A two-helix minibinder on a bacterial DUF2185 domain

The target is a DUF2185 domain-containing protein from bacteria, and the sequence used here may be only one domain of it. The surface that the binder covers is mostly nonpolar: short strands rich in valine, isoleucine and leucine, edged by loops that carry prolines and glycines. Charge is confined to the rim, where a few acidic side chains and a histidine sit. A binder here needs a greasy centre and has some chance to use positive charge around it.

Target: MKQPNSDWFSPLDPAVITTEAVAQRRQPVTRIVHEDGHGGWQFYDDIEPLRGPVVLPKPDMLALDPSLALVTDLPVGWEATRETVSDPWVRSELP

Starting binder: PSLEEENEAELKEVLREIEEFAEENLAEIGKNIRILRENPLDSEESKEALKQVFFHAHAILKYTTVMLKTWARRVAARRRAAAQ

The binder has 84 residues, and two of its helices touch the target, the second doing most of the work. Along helix 2, Phe54 lies against Leu12 and Pro14 of the target, and Phe55 reaches Ala15, Val55, Leu56 and Pro57. His58 hydrogen-bonds to the backbone of Leu12, Ala59 sits on Val55, and Lys62 pairs with Asp13 while its chain touches Ala15 and Ile17. Further along, Leu61 and Thr65 meet His38, Val66 covers Ile17 and Gln42, Tyr63 and Met67 flank Pro53, and Lys69 and Arg73 both form salt bridges with Glu35. Helix 1 adds Phe21 against Val55 and a salt bridge from Glu17 to Arg51. Every effect described below was worked out by comparing how a structure prediction model scores each interface; neither the structures nor the outcomes were measured in a laboratory.

The first round makes the replacement F54I, at the start of the helix 2 contact surface. Predicted binding is improved, and the new version becomes the reference. The phenylalanine touches the target's Leu12 and Pro14; the isoleucine keeps only Pro14. A contact is lost, so the contact list does not explain the gain. One inference is that a smaller aliphatic side chain suits this proline-edged spot better than a large aromatic ring.

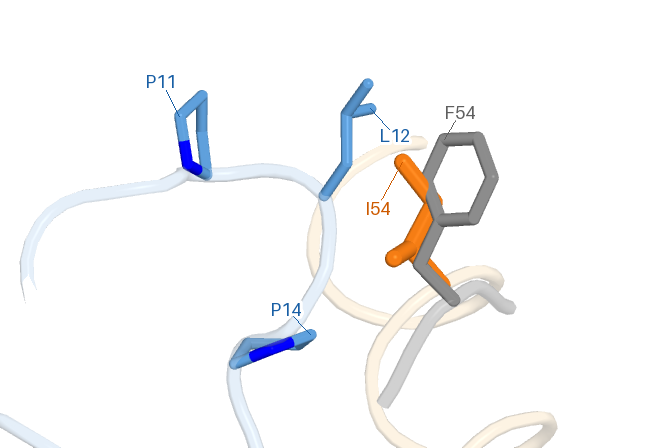
Close-up of F54I, with the old side chain in gray, the new one in orange and the target's Pro11, Leu12 and Pro14 in blue. These views use one predicted model apiece and draw its polar contacts as dashes; the text counts only contacts that most of the models share.

The second round combines F21V on helix 1 with R73N near the far end of the helix 2 interface. The pair is predicted to bind worse, and the reference stays as it was. Phe21 rests on the target's Val55, and valine in its place makes no steady contact. Arg73 forms a salt bridge with Glu35, which asparagine, having no charge, does not replace. Both ends of the interface lose something, and this round cannot say which loss matters more.

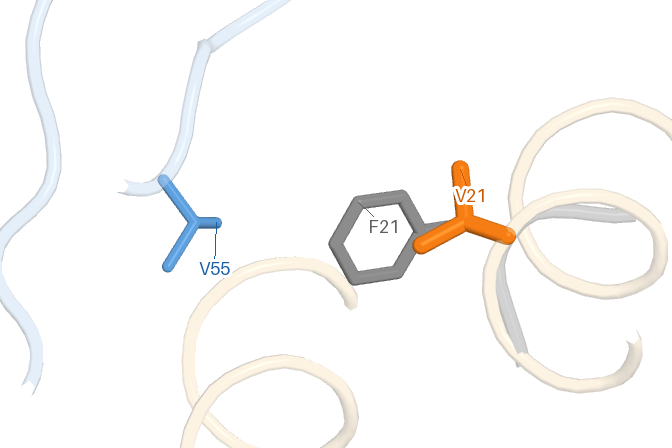
Close-up of F21V, with the target's Val55.

Next comes M67Q, on the part of helix 2 that lies beside the target's Pro53. Predicted binding is essentially unchanged, so the reference is kept. Methionine and glutamine both lie against Pro53. They are similar in length, which may be why the polar group costs nothing noticeable at this position.

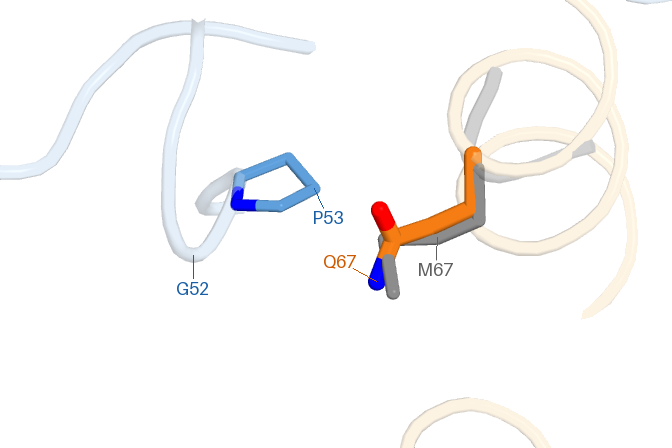
Close-up of M67Q, with the target's Gly52 and Pro53.

The fourth round tests H58W, in the middle of the helix 2 surface. The model sees no real difference in binding, and the reference does not move. His58 hydrogen-bonds to the backbone of the target's Leu12 and touches Leu12, Asp13 and Pro14. Tryptophan keeps that hydrogen bond and the contacts with Asp13 and Pro14, losing only the packing on Leu12. Both are ring side chains able to hydrogen-bond, which probably explains why one can stand in for the other.

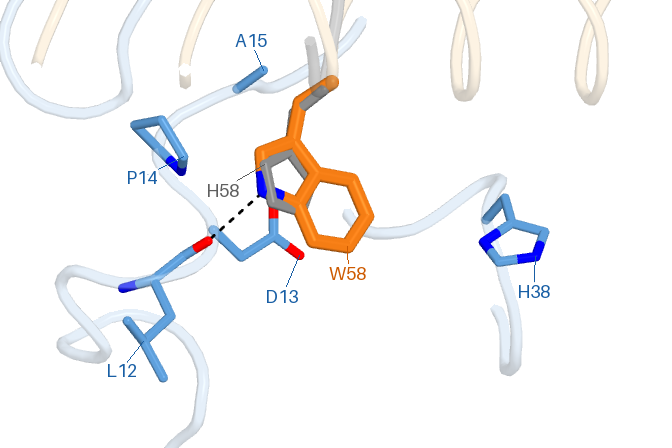
Close-up of H58W, with the target's Leu12, Asp13, Pro14, Ala15 and His38.

R73H returns to the arginine that pairs with the target's Glu35. Predicted binding is about the same, and the reference is retained. The histidine makes no steady contact with the target, so the salt bridge disappears without a visible penalty. Lys69 also pairs with Glu35, and this may make the arginine partly redundant. The result also hints that the loss of Phe21 weighed more in the second round, though asparagine at 73 was never tried alone.

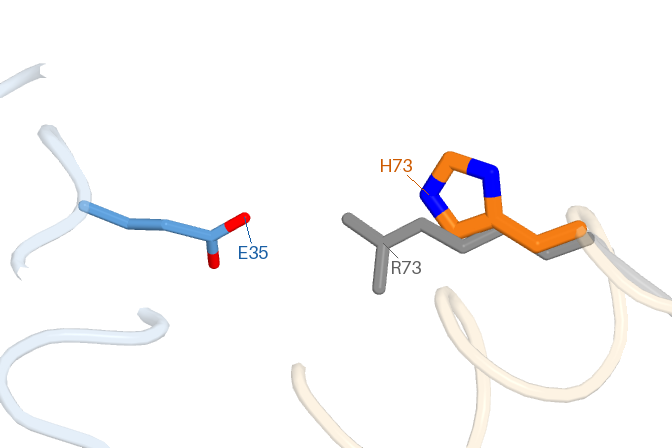
Close-up of R73H, with the target's Glu35.

The sixth round joins K62V to W71Y, both on helix 2. Together they are predicted to bind better, and the double replacement becomes the reference. Lys62 has a salt bridge with the target's Asp13, a hydrogen bond to the backbone of Ala15, and packing on Ala15 and Ile17; Val62 keeps only the contact with Ile17. Residue 71 has no steady target contact before or after. Meanwhile His58 shifts its hydrogen bond from the backbone of Leu12 to that of Ala15 and packs on Ala15 as well. A nonpolar side chain plausibly fits beside Ala15 and Ile17 better than a charged one, but the two replacements are not separated, so the credit remains shared.

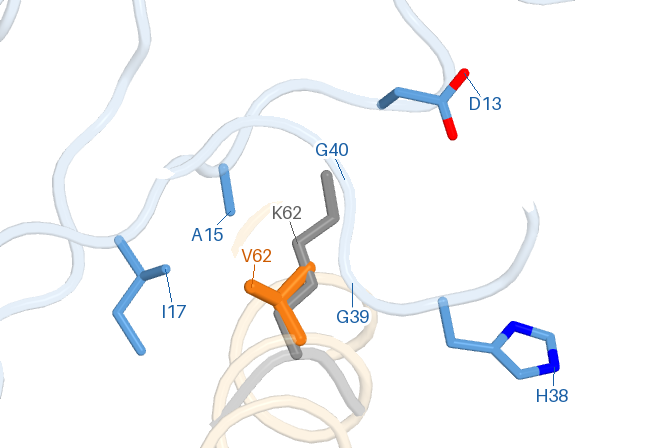
Close-up of K62V, with the target's Asp13, Ala15, Ile17, His38, Gly39 and Gly40.

A59K puts a long, charged side chain where a small alanine sits against the target's Val55. The replacement is predicted to bind worse, and the reference stands. Lys59 still touches Val55, but the neighbouring Phe55 loses its own contact with that valine. The likely reading is that lysine is too large and too polar for this nonpolar spot.

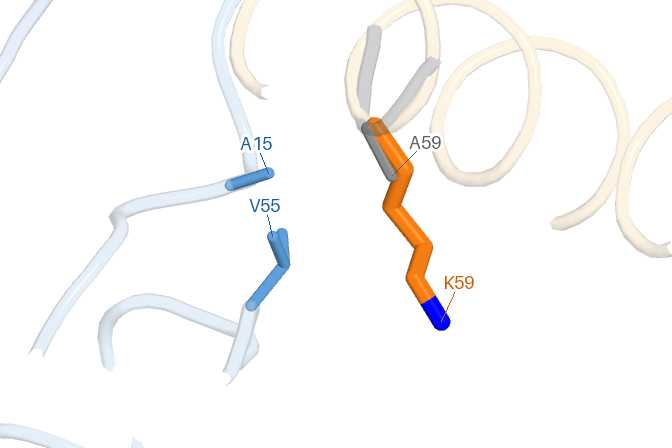
Close-up of A59K, with the target's Ala15 and Val55.

K51A and T65V are tried together in the eighth round, the first away from the target and the second against its histidine-glycine loop. Predicted binding holds level, with no change of reference. Residue 51 has no steady contact in either form. At 65, threonine and valine both lie against His38 and Gly39. The two are close in size, so a similar fit is unsurprising.

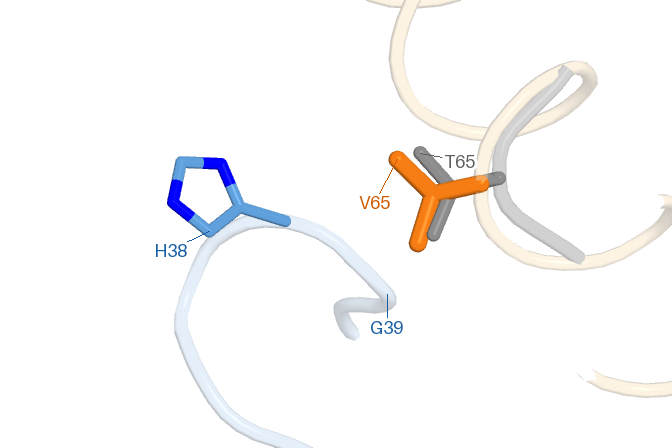
Close-up of T65V, with the target's His38 and Gly39.

The ninth round pairs E17D on helix 1 with I54V on helix 2. The outcome is again predicted to be about the same, and the reference is unchanged. Glu17, which begins with a salt bridge to Arg51, by now has only a fleeting contact with Gly52, and aspartate has no steady one. Residue 54 meets the target's Leu12 and Pro14 as isoleucine and as valine alike. Both are branched aliphatic side chains, which fits the even result.

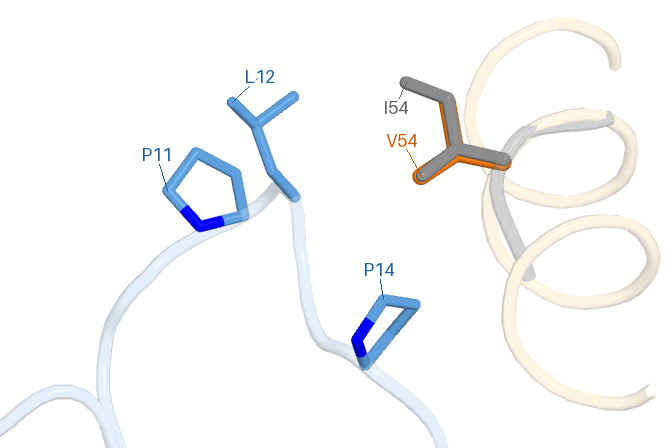
Close-up of I54V, with the target's Pro11, Leu12 and Pro14.

V62L revisits the centre of helix 2, now as a single replacement. Predicted binding is improved, and Leu62 enters the reference. Where valine reaches only the target's Ile17, leucine touches Ala15, Val16 and Ile17. Thr65 gives up its contact with Gly39 in exchange. The extra length of leucine probably lets it cover more of this nonpolar strand.

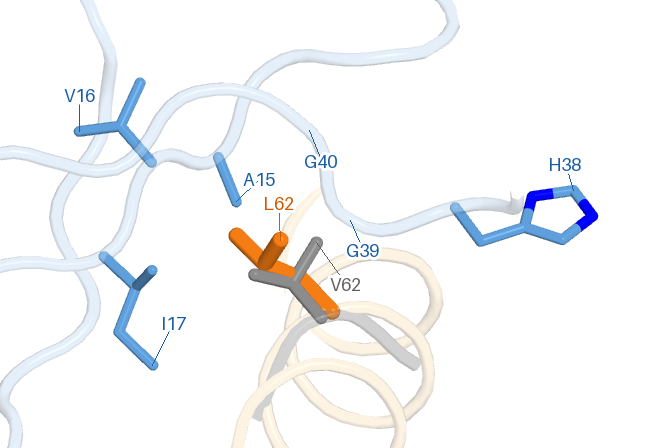
Close-up of V62L, with the target's Ala15, Val16, Ile17, His38, Gly39 and Gly40.

V66P places a proline one turn further along the same helix. Binding is predicted to be far worse, and the reference is kept. Val66 covers the target's Ile17, Gly39 and Gln42; Pro66 has little more than a passing contact with Pro53. The damage spreads, as Thr65 leaves His38 and both Lys69 and Arg73 lose their salt bridges with Glu35. Proline is known to disrupt helices, and a disturbed helix would account for losses at several residues at once.

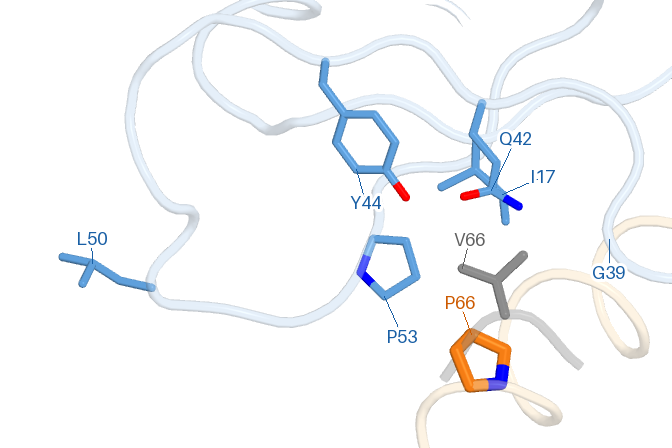
Close-up of V66P, with the target's Ile17, Gly39, Gln42, Tyr44, Leu50 and Pro53.

The twelfth round changes two neighbours, L61V and L62N. The pair is predicted to bind much worse, and the reference remains. Val61 still touches the target's His38, as Leu61 does. Asn62 gives up Ala15, Val16 and Ile17 and instead hydrogen-bonds to Asp13 and to the backbone of Ala15 and Gly39, packing on His38 and Gly39. His58 gains hydrogen bonds to Asp13 and the backbone of Leu12 but leaves Ala15, while Ile54 loses Leu12. New hydrogen bonds evidently do not compensate in the model; the loss of nonpolar cover at 62 is a likely cause, though L61V is not isolated.

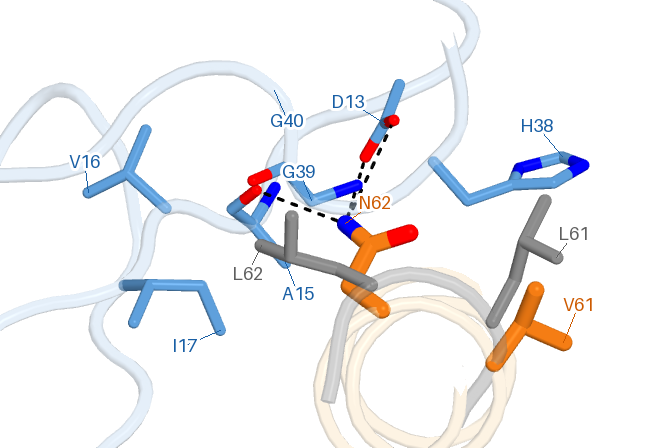
Close-up of L61V and L62N, with the target's Asp13, Ala15, Val16, Ile17, His38, Gly39 and Gly40.

With F55Y, attention moves to the aromatic residue that touches the most target residues. Predicted binding is unchanged, and so is the reference. Phe55 lies on Pro14, Ala15, Val55, Leu56 and Pro57. Tyrosine keeps all of these except the packing on Val55, where it forms a hydrogen bond to the backbone instead; Ala59 also loses its contact with Val55. The ring is retained, and the new hydrogen bond may offset what is lost.

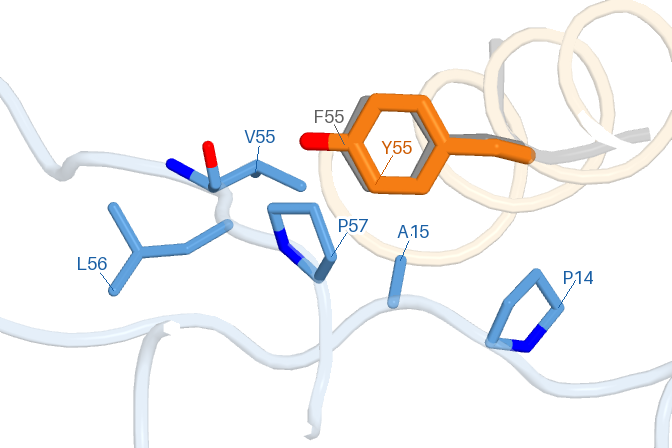
Close-up of F55Y, with the target's Pro14, Ala15, Val55, Leu56 and Pro57.

F55W is then combined with Y63Q. This version is predicted to bind worse, and the reference is not replaced. Trp55 touches the same five target residues as Phe55, yet Ala59 loses Val55. Gln63 exchanges the tyrosine's contact with Pro53 for one with Ile17 while keeping Val55. The larger ring at 55 and the loss of the aromatic at 63 are both possible causes, and the contacts do not decide between them.

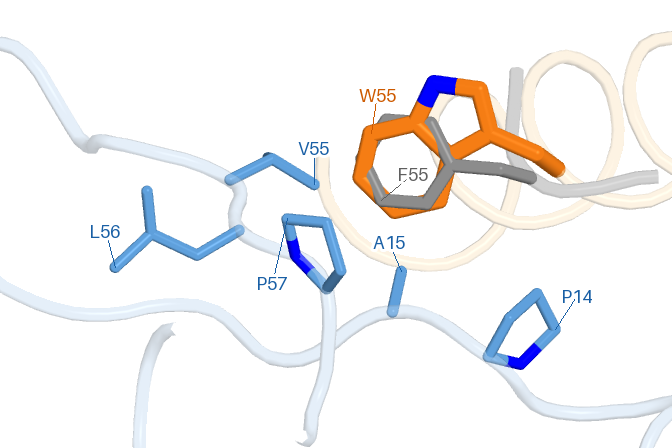
Close-up of F55W, with the target's Pro14, Ala15, Val55, Leu56 and Pro57.

L62I comes with T70V in the fifteenth round. Together they are predicted to bind worse, and the reference holds. Ile62 in fact touches more of the target than Leu62 does, adding Gly39, Gly40 and Val55 to Ala15, Val16 and Ile17, and Thr65 regains Gly39. Residue 70 makes only marginal contact in either form. The contacts therefore do not explain the drop; a poorer fit of the branched isoleucine is possible, but T70V is not ruled out.

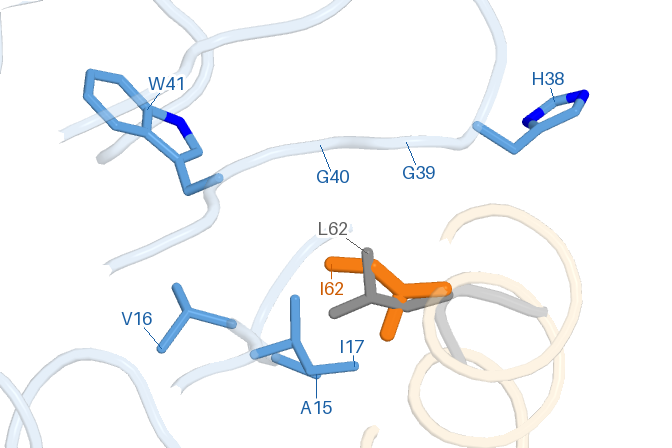
Close-up of L62I, with the target's Ala15, Val16, Ile17, His38, Gly39, Gly40 and Trp41.

The last round is F55I, a single replacement at the aromatic position. Predicted binding is reduced, and the reference stays in place. Isoleucine keeps Pro14 and Pro57 but loses Ala15, Val55 and Leu56. It is nonpolar too, so the shortfall most likely comes from having less side chain to cover the surface.

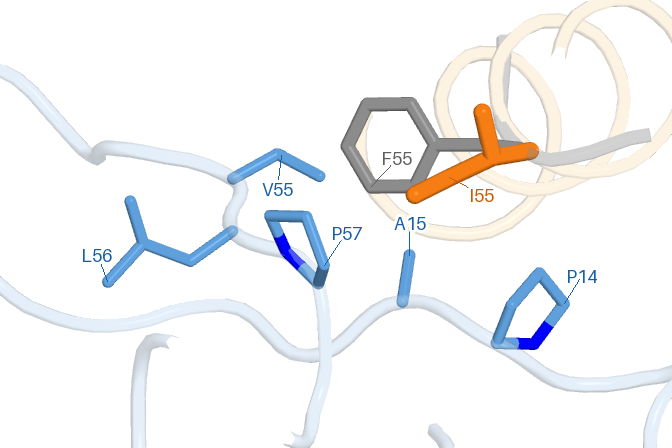
Close-up of F55I, with the target's Pro14, Ala15, Val55, Leu56 and Pro57.

The best design is therefore the reference set by V62L. It differs from the starting binder by Ile54, Leu62 and Tyr71, and is predicted to bind far better than that start.

Final binder: PSLEEENEAELKEVLREIEEFAEENLAEIGKNIRILRENPLDSEESKEALKQVIFHAHAILLYTTVMLKTYARRVAARRRAAAQ

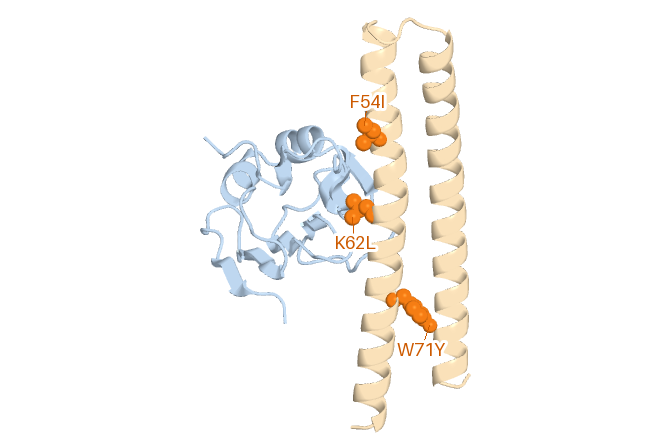
The whole final complex, with the target in pale blue, the binder in pale orange and the side chains that differ from the start as orange spheres.

What this target wants from a binder, as far as the predictions go, is a helix with a continuous nonpolar face. Position 62 is central: leucine is favored over valine against Ala15, Val16 and Ile17, while the versions with asparagine or isoleucine do worse, each alongside a second replacement. Position 55 calls for a phenylalanine or tyrosine ring; isoleucine covers too little, and tryptophan is doubtful because it was tried only with Y63Q. Position 54 favors a compact aliphatic side chain, isoleucine or valine, near Leu12 and Pro14. Position 59 should stay small, since lysine is predicted to hurt. Phe21 is probably worth keeping against Val55, although its loss was tested only together with R73N.

Other positions are more forgiving. Residue 58 accepts histidine or tryptophan, 67 accepts methionine or glutamine, and 65 appears to accept threonine or valine. Near Glu35, positive charge is reasonable, but the arginine at 73 seems dispensable when it becomes histidine. The clearest things to avoid are a proline at 66, within the helix, and the polar asparagine at 62 in company with L61V; these give the largest predicted losses.